User: The target is a DUF1934 domain-containing protein from Alicyclobacillus.

Target sequence: MTWHRQTDAKAQGESGAEHAVVEAAVWYQRRGVHFLHWQEPADAVASITLRIEPNCVTWMRRGAVDWTHTFRAGDIAASRMAVGHGALAVETCTQRLAVDIYPVGGAIELAYRMRMAGQGEQPERIELTIRWERHS

Starting binder: NNREEEDKEIYLLIIKHDAIALAKQYKRGEMSKEEAIEYIRKAFKSYGIDEEKLIDEFIEELFEAVDKVKEEDIKKVVEEKMKKLIKAIRKQ

In silico complex, binder last:
Amino acid sequence: MTWHRQTDAKAQGESGAEHAVVEAAVWYQRRGVHFLHWQEPADAVASITLRIEPNCVTWMRRGAVDWTHTFRAGDIAASRMAVGHGALAVETCTQRLAVDIYPVGGAIELAYRMRMAGQGEQPERIELTIRWERHS
Amino acid sequence: NNREEEDKEIYLLIIKHDAIALAKQYKRGEMSKEEAIEYIRKAFKSYGIDEEKLIDEFIEELFEAVDKVKEEDIKKVVEEKMKKLIKAIRKQ
């Protein structure tokens, strides 16, 4: 599995890109719902689970930061990110969600704007691409 | 609903994958037992798995077994204990 994330902080005058290859990702599927799970390479205690439907992706981060958030195209969603002893309110606007599933793999394209409590006045724009493939 | 029950089994398999990684980190001295247990409990809670007595028994039995084996045997031990937990949850 590979994933690529680009963070566009135009309000801050900077942009960032992050890329990872995860060989130990697992893929489960049942009745048209797909689950991807992996450990983050940069944070050994962090894990990510995606629950994937054609028009909806639920992101479940676990570790030092706990965060569950559901993305749906055109939707504004709110969640709470548990960080240390507190929590941060998170609001997103999903600009694009494309889910492509094949017999031996798939791809997700997600673009959204995110605002967190205590952040600047402008939301941060994030683009995320995930591609995975089952090996024989 | 059916979707939530089906998800529960998948989440238990996901927790198995996490427990293998965390137990290995504990065994290598990269993490304390208490930290590994805390992350495993958080995983159950975050996926909405609330059979607390069964989870407590799973964690206790898991780490008793992990303390007795080498790192290369941890995957097998976690798989055995998780299979037992899944069976117990199905019977409730």
């Amino acid at each position: 599995m590979t994933w690529h994330r680009q963070t566009d902080a135009k309000a801050q005058g900077e942009s960032g890109a992050e890329h990872a290859v995860v060989e130990a990702a697992v893929w489960y599927q049942r009745r048209g719902v797909h689950f991807l799970h992996w450990q983050e390479p940069a944070d050994a205690v962090a894990s990510i689970t995606l629950r994937i439907e054609p028009n909806c992706v639920t992101w479940m981060r676990r570790g030092a930061v706990d965060w569950t958030h559901t993305f749906r195209a055109g939707d504004i969603a709110a969640s709470r990110m548990a960080v240390g002893h507190g929590a941060l309110a998170v609001e997103t606007c999903t600009q694009r969600l494309a889910v492509d599933i094949y017999p031996v793999g798939g791809a997700i394209e997600l673009a959204y704007r995110m605002r967190m409590a205590g952040q600047g006045e402008q939301p941060e724009r994030i683009e995320l691409t995930i591609r995975w493939e089952r090996h024989s | 609903n059916n979707r939530e029950e089906e998800d529960k089994e998948i989440y238990l398999l996901i927790i198995k994958h996490d427990a293998i990684a965390l137990a290995k980190q504990y065994k290598r001295g990269e993490m304390s037992k208490e930290e590994a247990i805390e992350y495993i409990r958080k995983a159950f809670k975050s996926y909405g798995i609330d059979e607390e007595k069964l989870i407590d028994e799973f964690i206790e039995e898991l780490f008793e077994a992990v303390d007795k084996v080498k790192e290369e045997d941890i995957k097998k031990v976690v798989e055995e204990k998780m299979k037992k937990l899944i069976k117990a949850i199905r019977k409730q």

All structures and binding effects here are computed predictions, not experimental measurements.

Should the binder mutations I14->V and E52->K be avoided?

Expert: Not necessarily; they are predicted to be neutral, so the starting binder remains the baseline. On helix 1, the smaller valine still rests against target Y28 and H37 but no longer reaches F35. Binder position 52, on helix 3, makes no lasting target contact with either charge.

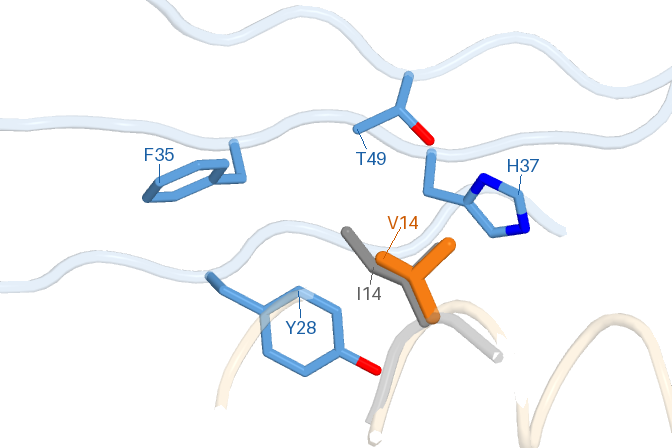
I14->V, with the old side chain in gray, the new one in orange, and target Y28, F35, H37 and T49 in blue. The close-ups each come from a single predicted structure, whose polar contacts are dashed; only those that persist from model to model count as bonds in the text.

User: Does D18->K with Y47->S improve or worsen binding?

Expert: It greatly worsens predicted binding. In the baseline, D18 hydrogen-bonds to target H37, Q39 and S47, while Y47 on helix 2 bonds to target T49 and lies against M60. The variant cannot be placed reliably, but a long cation probably fits the aspartate's site poorly, and serine lacks tyrosine's reach.

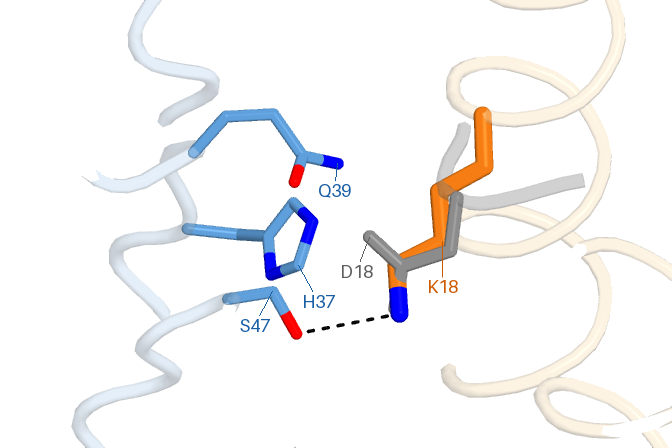
D18->K beside target H37, Q39 and S47.

User: True or false: I10->V with K42->R would boost affinity.

Expert: True, predicted affinity goes up, and this variant becomes the baseline. V10 keeps isoleucine's contacts with target Y28 and F35 and adds R30. On helix 2, where lysine only grazes the target, R42 hydrogen-bonds to the target's G63 backbone and forms a salt bridge with D66. Binder R3 also trades its salt bridge with target E53 for bonds to the R30 and R31 backbone. Neither mutation can take sole credit.

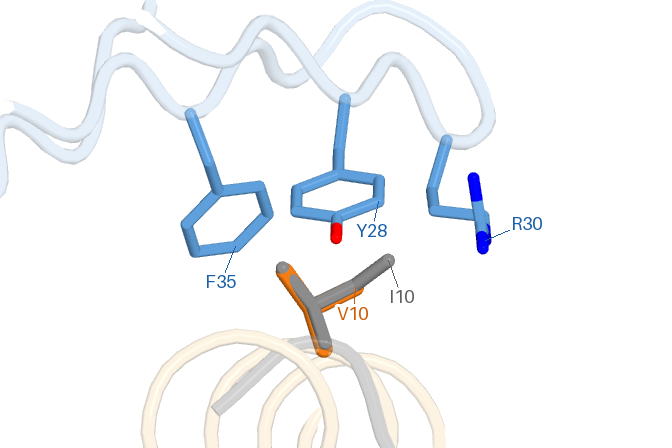
I10->V among target Y28, R30 and F35.

User: Does the variant with H17->R and R42->K bind more tightly than the baseline?

Expert: No, about as tightly in the prediction. R17 keeps histidine's contact with target V26 but loses H37, and K42 gives up the bonds to target G63 and D66. Those bonds may therefore be dispensable, unless R17 compensates.

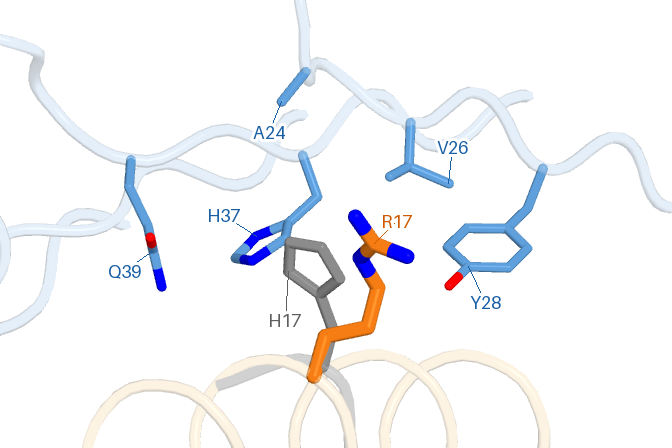
H17->R near target V26, Y28, H37 and Q39.

User: Should D7->E with L13->A be avoided?

Expert: Not necessarily; the computed effect is neutral. E7 keeps the negative charge, the salt bridge to target R51 and the contact with F35. A13 still meets target Y28, suggesting that leucine's bulk is not needed there.

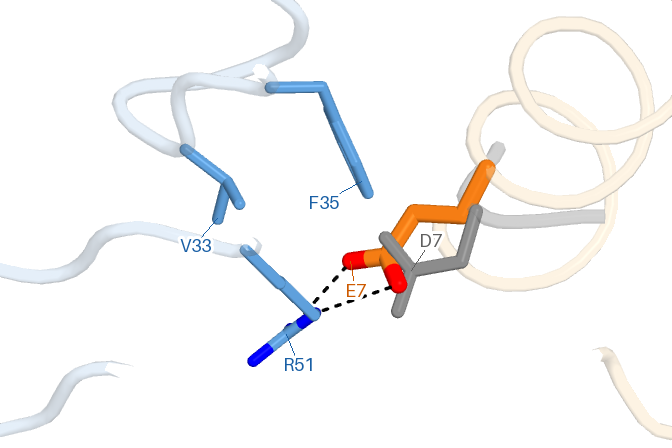
D7->E with target V33, F35 and R51.

User: Can you tell me whether N2->D with I14->K improves or worsens binding?

Expert: It is predicted to worsen it severely. Binder N2 only brushes target R31, whereas I14 sits against target Y28 and H37. The variant has no dependable bound structure, but burying a charge among those rings is the likelier problem, since nonpolar valine is tolerated there.

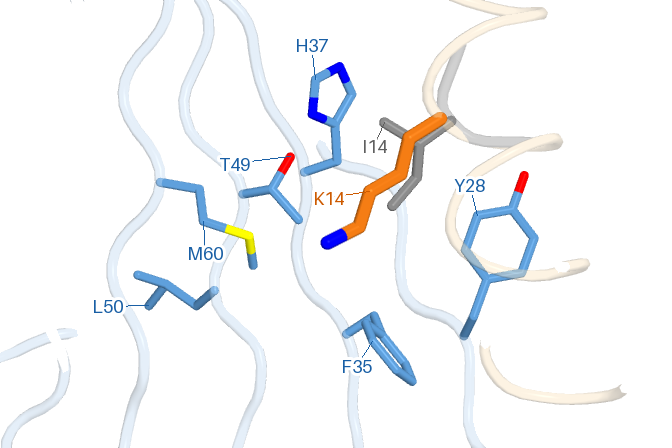
I14->K overlaid on the baseline pose, near target Y28, F35, H37 and T49.

User: True or false: V10->K with Q25->F would raise affinity.

Expert: False; modelled affinity falls sharply. Binder V10 nestles among target Y28, R30 and F35, while Q25 skims target A44 and V45. The new contacts are uncertain because no convincing pose emerges. Lysine may be a poor match for a largely nonpolar site beside an arginine, though the bulky phenylalanine could contribute.

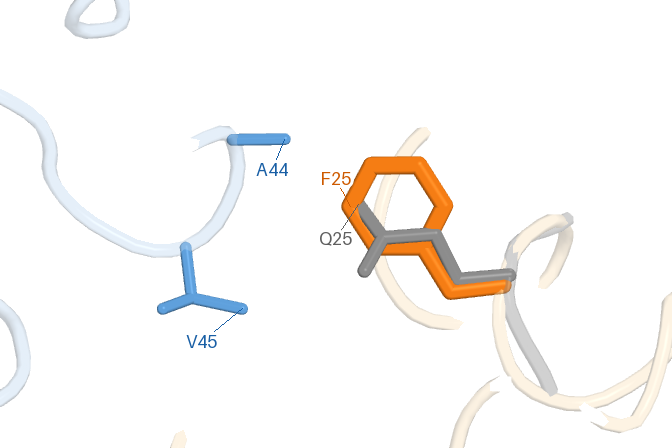
Q25->F overlaid on the baseline pose, beside target A44 and V45.

User: Does the variant with L13->F and A21->Q bind more tightly than the baseline?

Expert: No, it is expected to bind about as tightly. F13 leans on target Y28 just as leucine does, and Q21 loses alanine's faint contact with target Q39. With alanine also tolerated, binder position 13 seems indifferent to size.

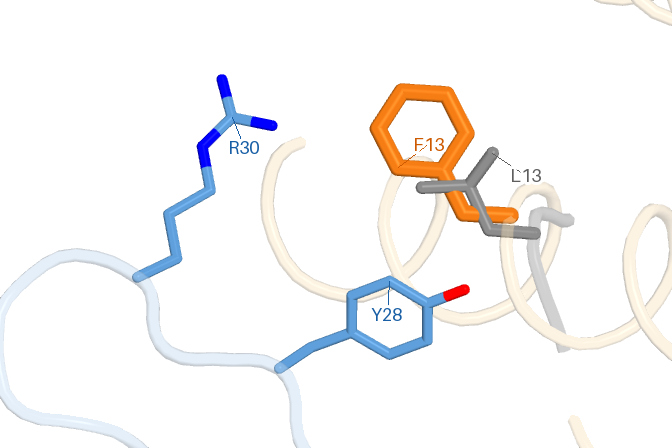
L13->F next to target Y28 and R30.

User: Should D7->E with D18->L be avoided?

Expert: Yes, predicted binding drops. E7 retains the salt bridge to target R51, but leucine cannot make D18's hydrogen bonds to target H37 and S47, and merely grazes Q39. Since D7->E also appears in a neutral variant, losing that polar network is the probable cause.

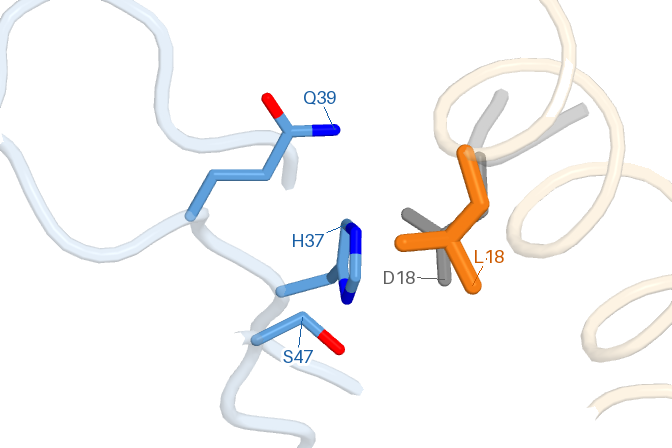
D18->L facing target H37, Q39 and S47.

User: Does V10->G with S46->T improve or worsen binding?

Expert: It worsens it in the prediction. Glycine gives up valine's packing with target Y28, R30 and F35, leaving just a trace of contact with Y28, and it generally destabilizes helices. T46 loses serine's hydrogen bond and close contact with target R62. Either loss could matter.

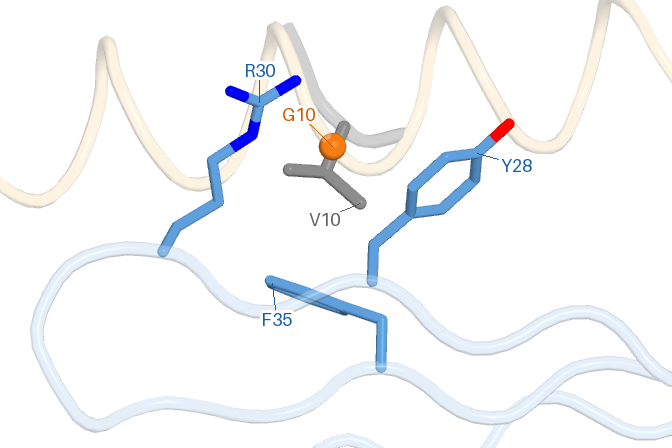
V10->G with target Y28, R30 and F35.

User: True or false: R3->E with R90->K would boost affinity.

Expert: False; computed affinity stays level. Binder R3 bonds to the backbone of target R30 and R31 but lies near the positive R51. Glutamate trades those bonds for a salt bridge with R51, while approaching the target's negative E53, so the effects may cancel. Binder position 90, on helix 4, has no steady partner in either form.

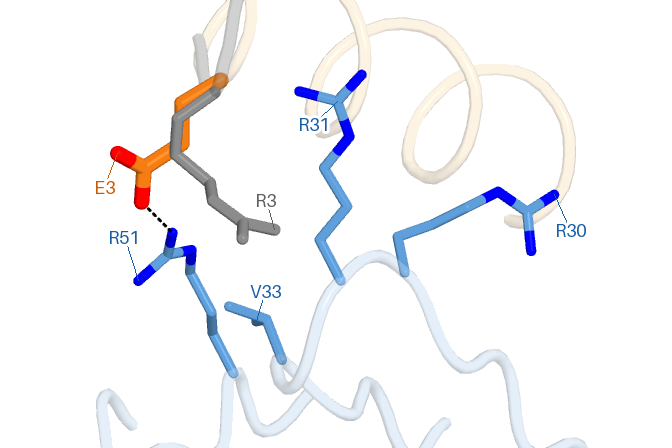
R3->E near target R30, R31, V33 and R51.

User: Does the variant with N2->L and Q25->M bind more tightly than the baseline?

Expert: No, about as tightly, as modelled. L2, like asparagine, hardly reaches target R31. M25 settles more closely than glutamine against target A44 and V45, a reasonable nonpolar match that brings the pair no evident gain.

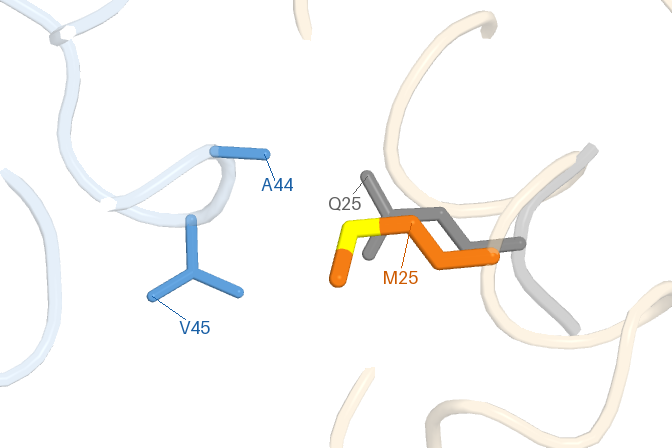
Q25->M beside target A44 and V45.

User: Should M31->I with A43->Y be avoided?

Expert: No, the pair boosts predicted binding and joins the baseline. Alanine at binder position 43 has no steady target contact, whereas tyrosine extends from helix 2 to lie on target R62 and G63 and hydrogen-bond to the G63 backbone. In the binder's loop, I31 loses methionine's slight contact with target V45, which binder L22 now meets. The tyrosine plausibly drives the gain, though no variant isolates it.

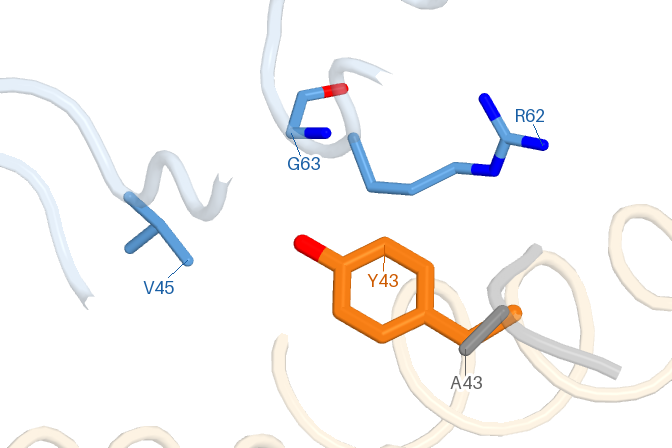
A43->Y with target V45, R62 and G63.

User: Can you tell me whether E6->D with E30->K improves or worsens binding?

Expert: It is predicted to improve it, so both mutations are carried forward. The shorter D6 keeps the salt bridge to target R31 and shifts its packing from R31 to R30. Binder position 30 has no steady target contact either way, but neighboring I31 now reaches target V45. Binder S46 gains a hydrogen bond to target D66 and loses one to R62, and binder R42 loses its salt bridge. These exchanges offer no single explanation.

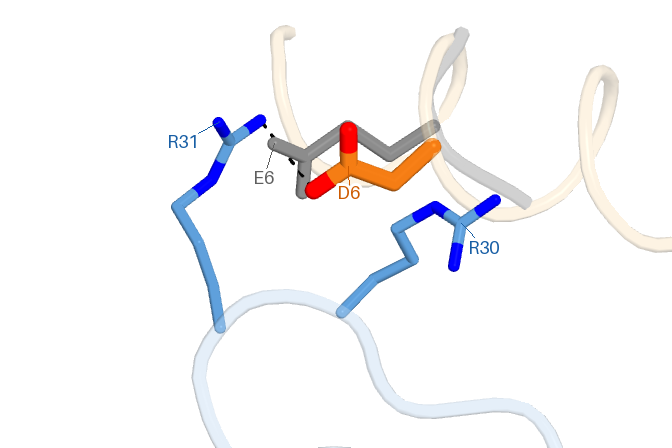
E6->D beside target R30 and R31.

User: True or false: R3->Q with V10->F would raise affinity.

Expert: False; expected affinity goes down. Q3 loses arginine's bonds to the backbone of target R30 and R31. F10 keeps valine's partners and adds target Q29, yet binder Y47 loses its hydrogen bond to target T49. The large ring may nudge the binder out of position, though either mutation could be responsible.

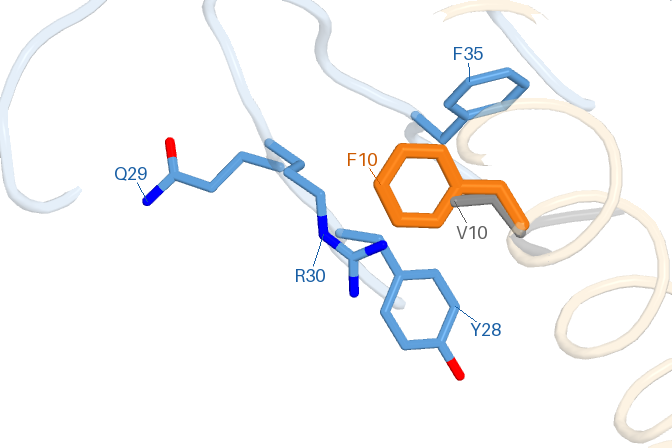
V10->F among target Y28, Q29, R30 and F35.

User: Should D6->P with D7->N be avoided?

Expert: Yes, predicted binding drops steeply. The aspartates' salt bridges to target R31 and R51 disappear, leaving P6 resting on target R31 and N7 on target F35. Beyond the lost charge pairing, proline lacks a backbone NH and may distort helix 1.

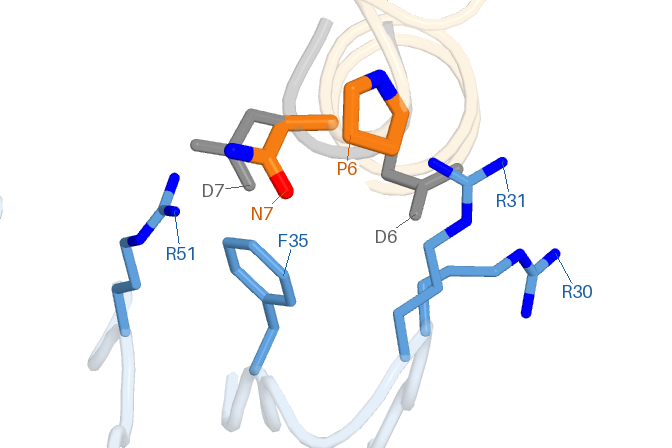
D6->P and D7->N with target R30, R31, F35 and R51.

User: Does the variant with R3->K and E9->R bind more tightly than the baseline?

Expert: No, less tightly in the prediction. R9 replaces a salt bridge to target R30 with contact between like charges. K3 pairs with target E53 but loses the bonds to the R30 and R31 backbone. Since an earlier neutral variant has even glutamate at binder position 3, the reversal at position 9 seems the likelier cause.

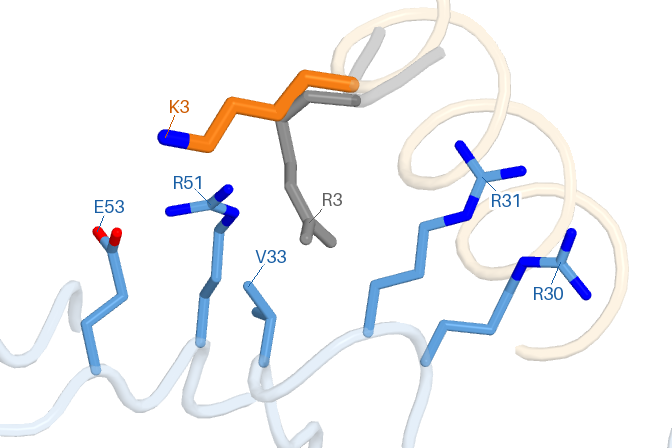
R3->K near target R30, R31, V33, R51 and E53.

User: Does Y11->E with Y43->L improve or worsen binding?

Expert: It worsens computed binding by a wide margin. Binder Y11 covers target F35 and M60, a nonpolar patch that glutamate fails to engage. L43 still touches target R62, but loses tyrosine's packing on G63 and its hydrogen bonds to the V45 and G63 backbone. Both losses probably contribute.

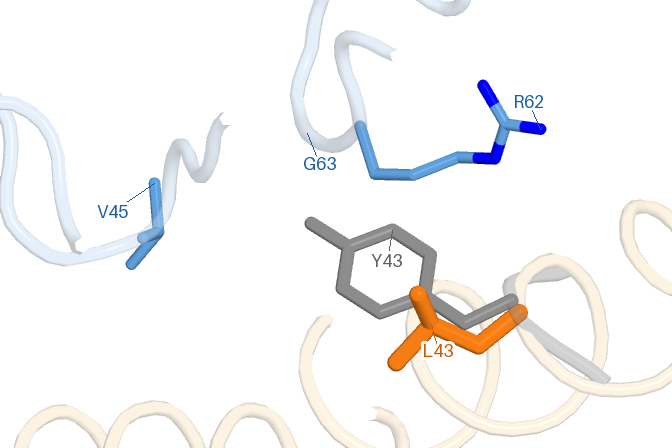
Y43->L beside target V45, R62 and G63.

User: True or false: N2->Y with Q25->L would boost affinity.

Expert: False; predicted affinity falls. Y2 loses the backbone hydrogen bond that N2 now makes with target R31, and binder R3 lets go of the target's R30 and R31 backbone and V33. L25 meets target A44 and V45 just as glutamine does, so the trouble may lie at the start of helix 1.

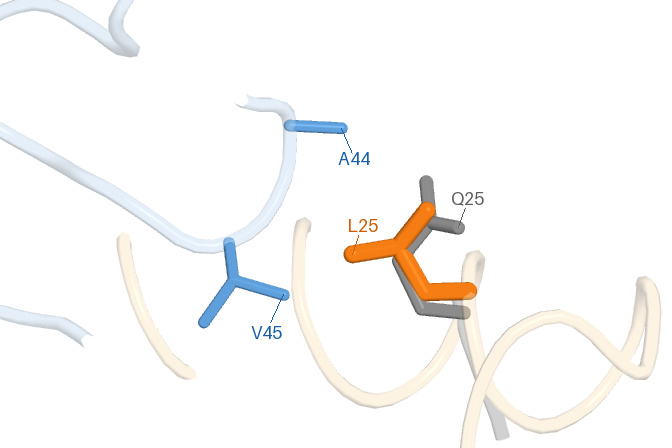
Q25->L next to target A44 and V45.

User: Which design is best overall, and what does this target want from a binder?

Expert: The best carries I10->V, K42->R, M31->I, A43->Y, E6->D and E30->K. It is predicted to bind far better than the starting binder, with a confidently modelled interface.

Final binder: NNREEDDKEVYLLIIKHDAIALAKQYKRGKISKEEAIEYIRRYFKSYGIDEEKLIDEFIEELFEAVDKVKEEDIKKVVEEKMKKLIKAIRKQ

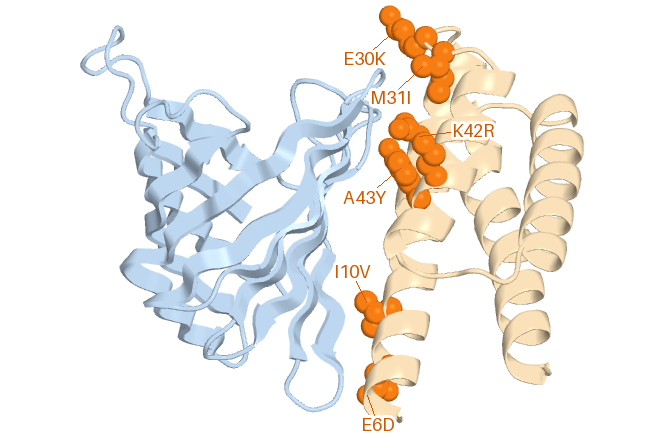
The final complex, with the target in pale blue, the binder in pale orange and side chains that differ from the start as orange spheres.

The predictions favor two helices laid across the target's strands and adjoining loops. Because the mutations come in pairs, each position's preference is an inference.

On helix 1, they favor acids at binder positions 6, 7 and 9, facing target R31, R51 and R30 respectively. The target patch around Y28, F35, H37 and M60 suits a compact nonpolar residue at binder position 10, tyrosine at 11, and isoleucine or valine at 14. Binder D18 supplies hydrogen bonds to target H37, Q39 and S47, while binder position 13 accepts various sizes.

On helix 2, they favor tyrosine at 43, which combines packing with bonds to the target's V45 and G63 backbone. They also favor keeping binder S46 against target R62 and D66, and binder Y47 against target T49 and M60.

The predictions disfavor charges at binder positions 10, 11 and 14, glycine or a large ring at 10, and leucine or lysine at 18. They also argue against removing or reversing the acids that face the target's arginines, or putting proline at binder position 6.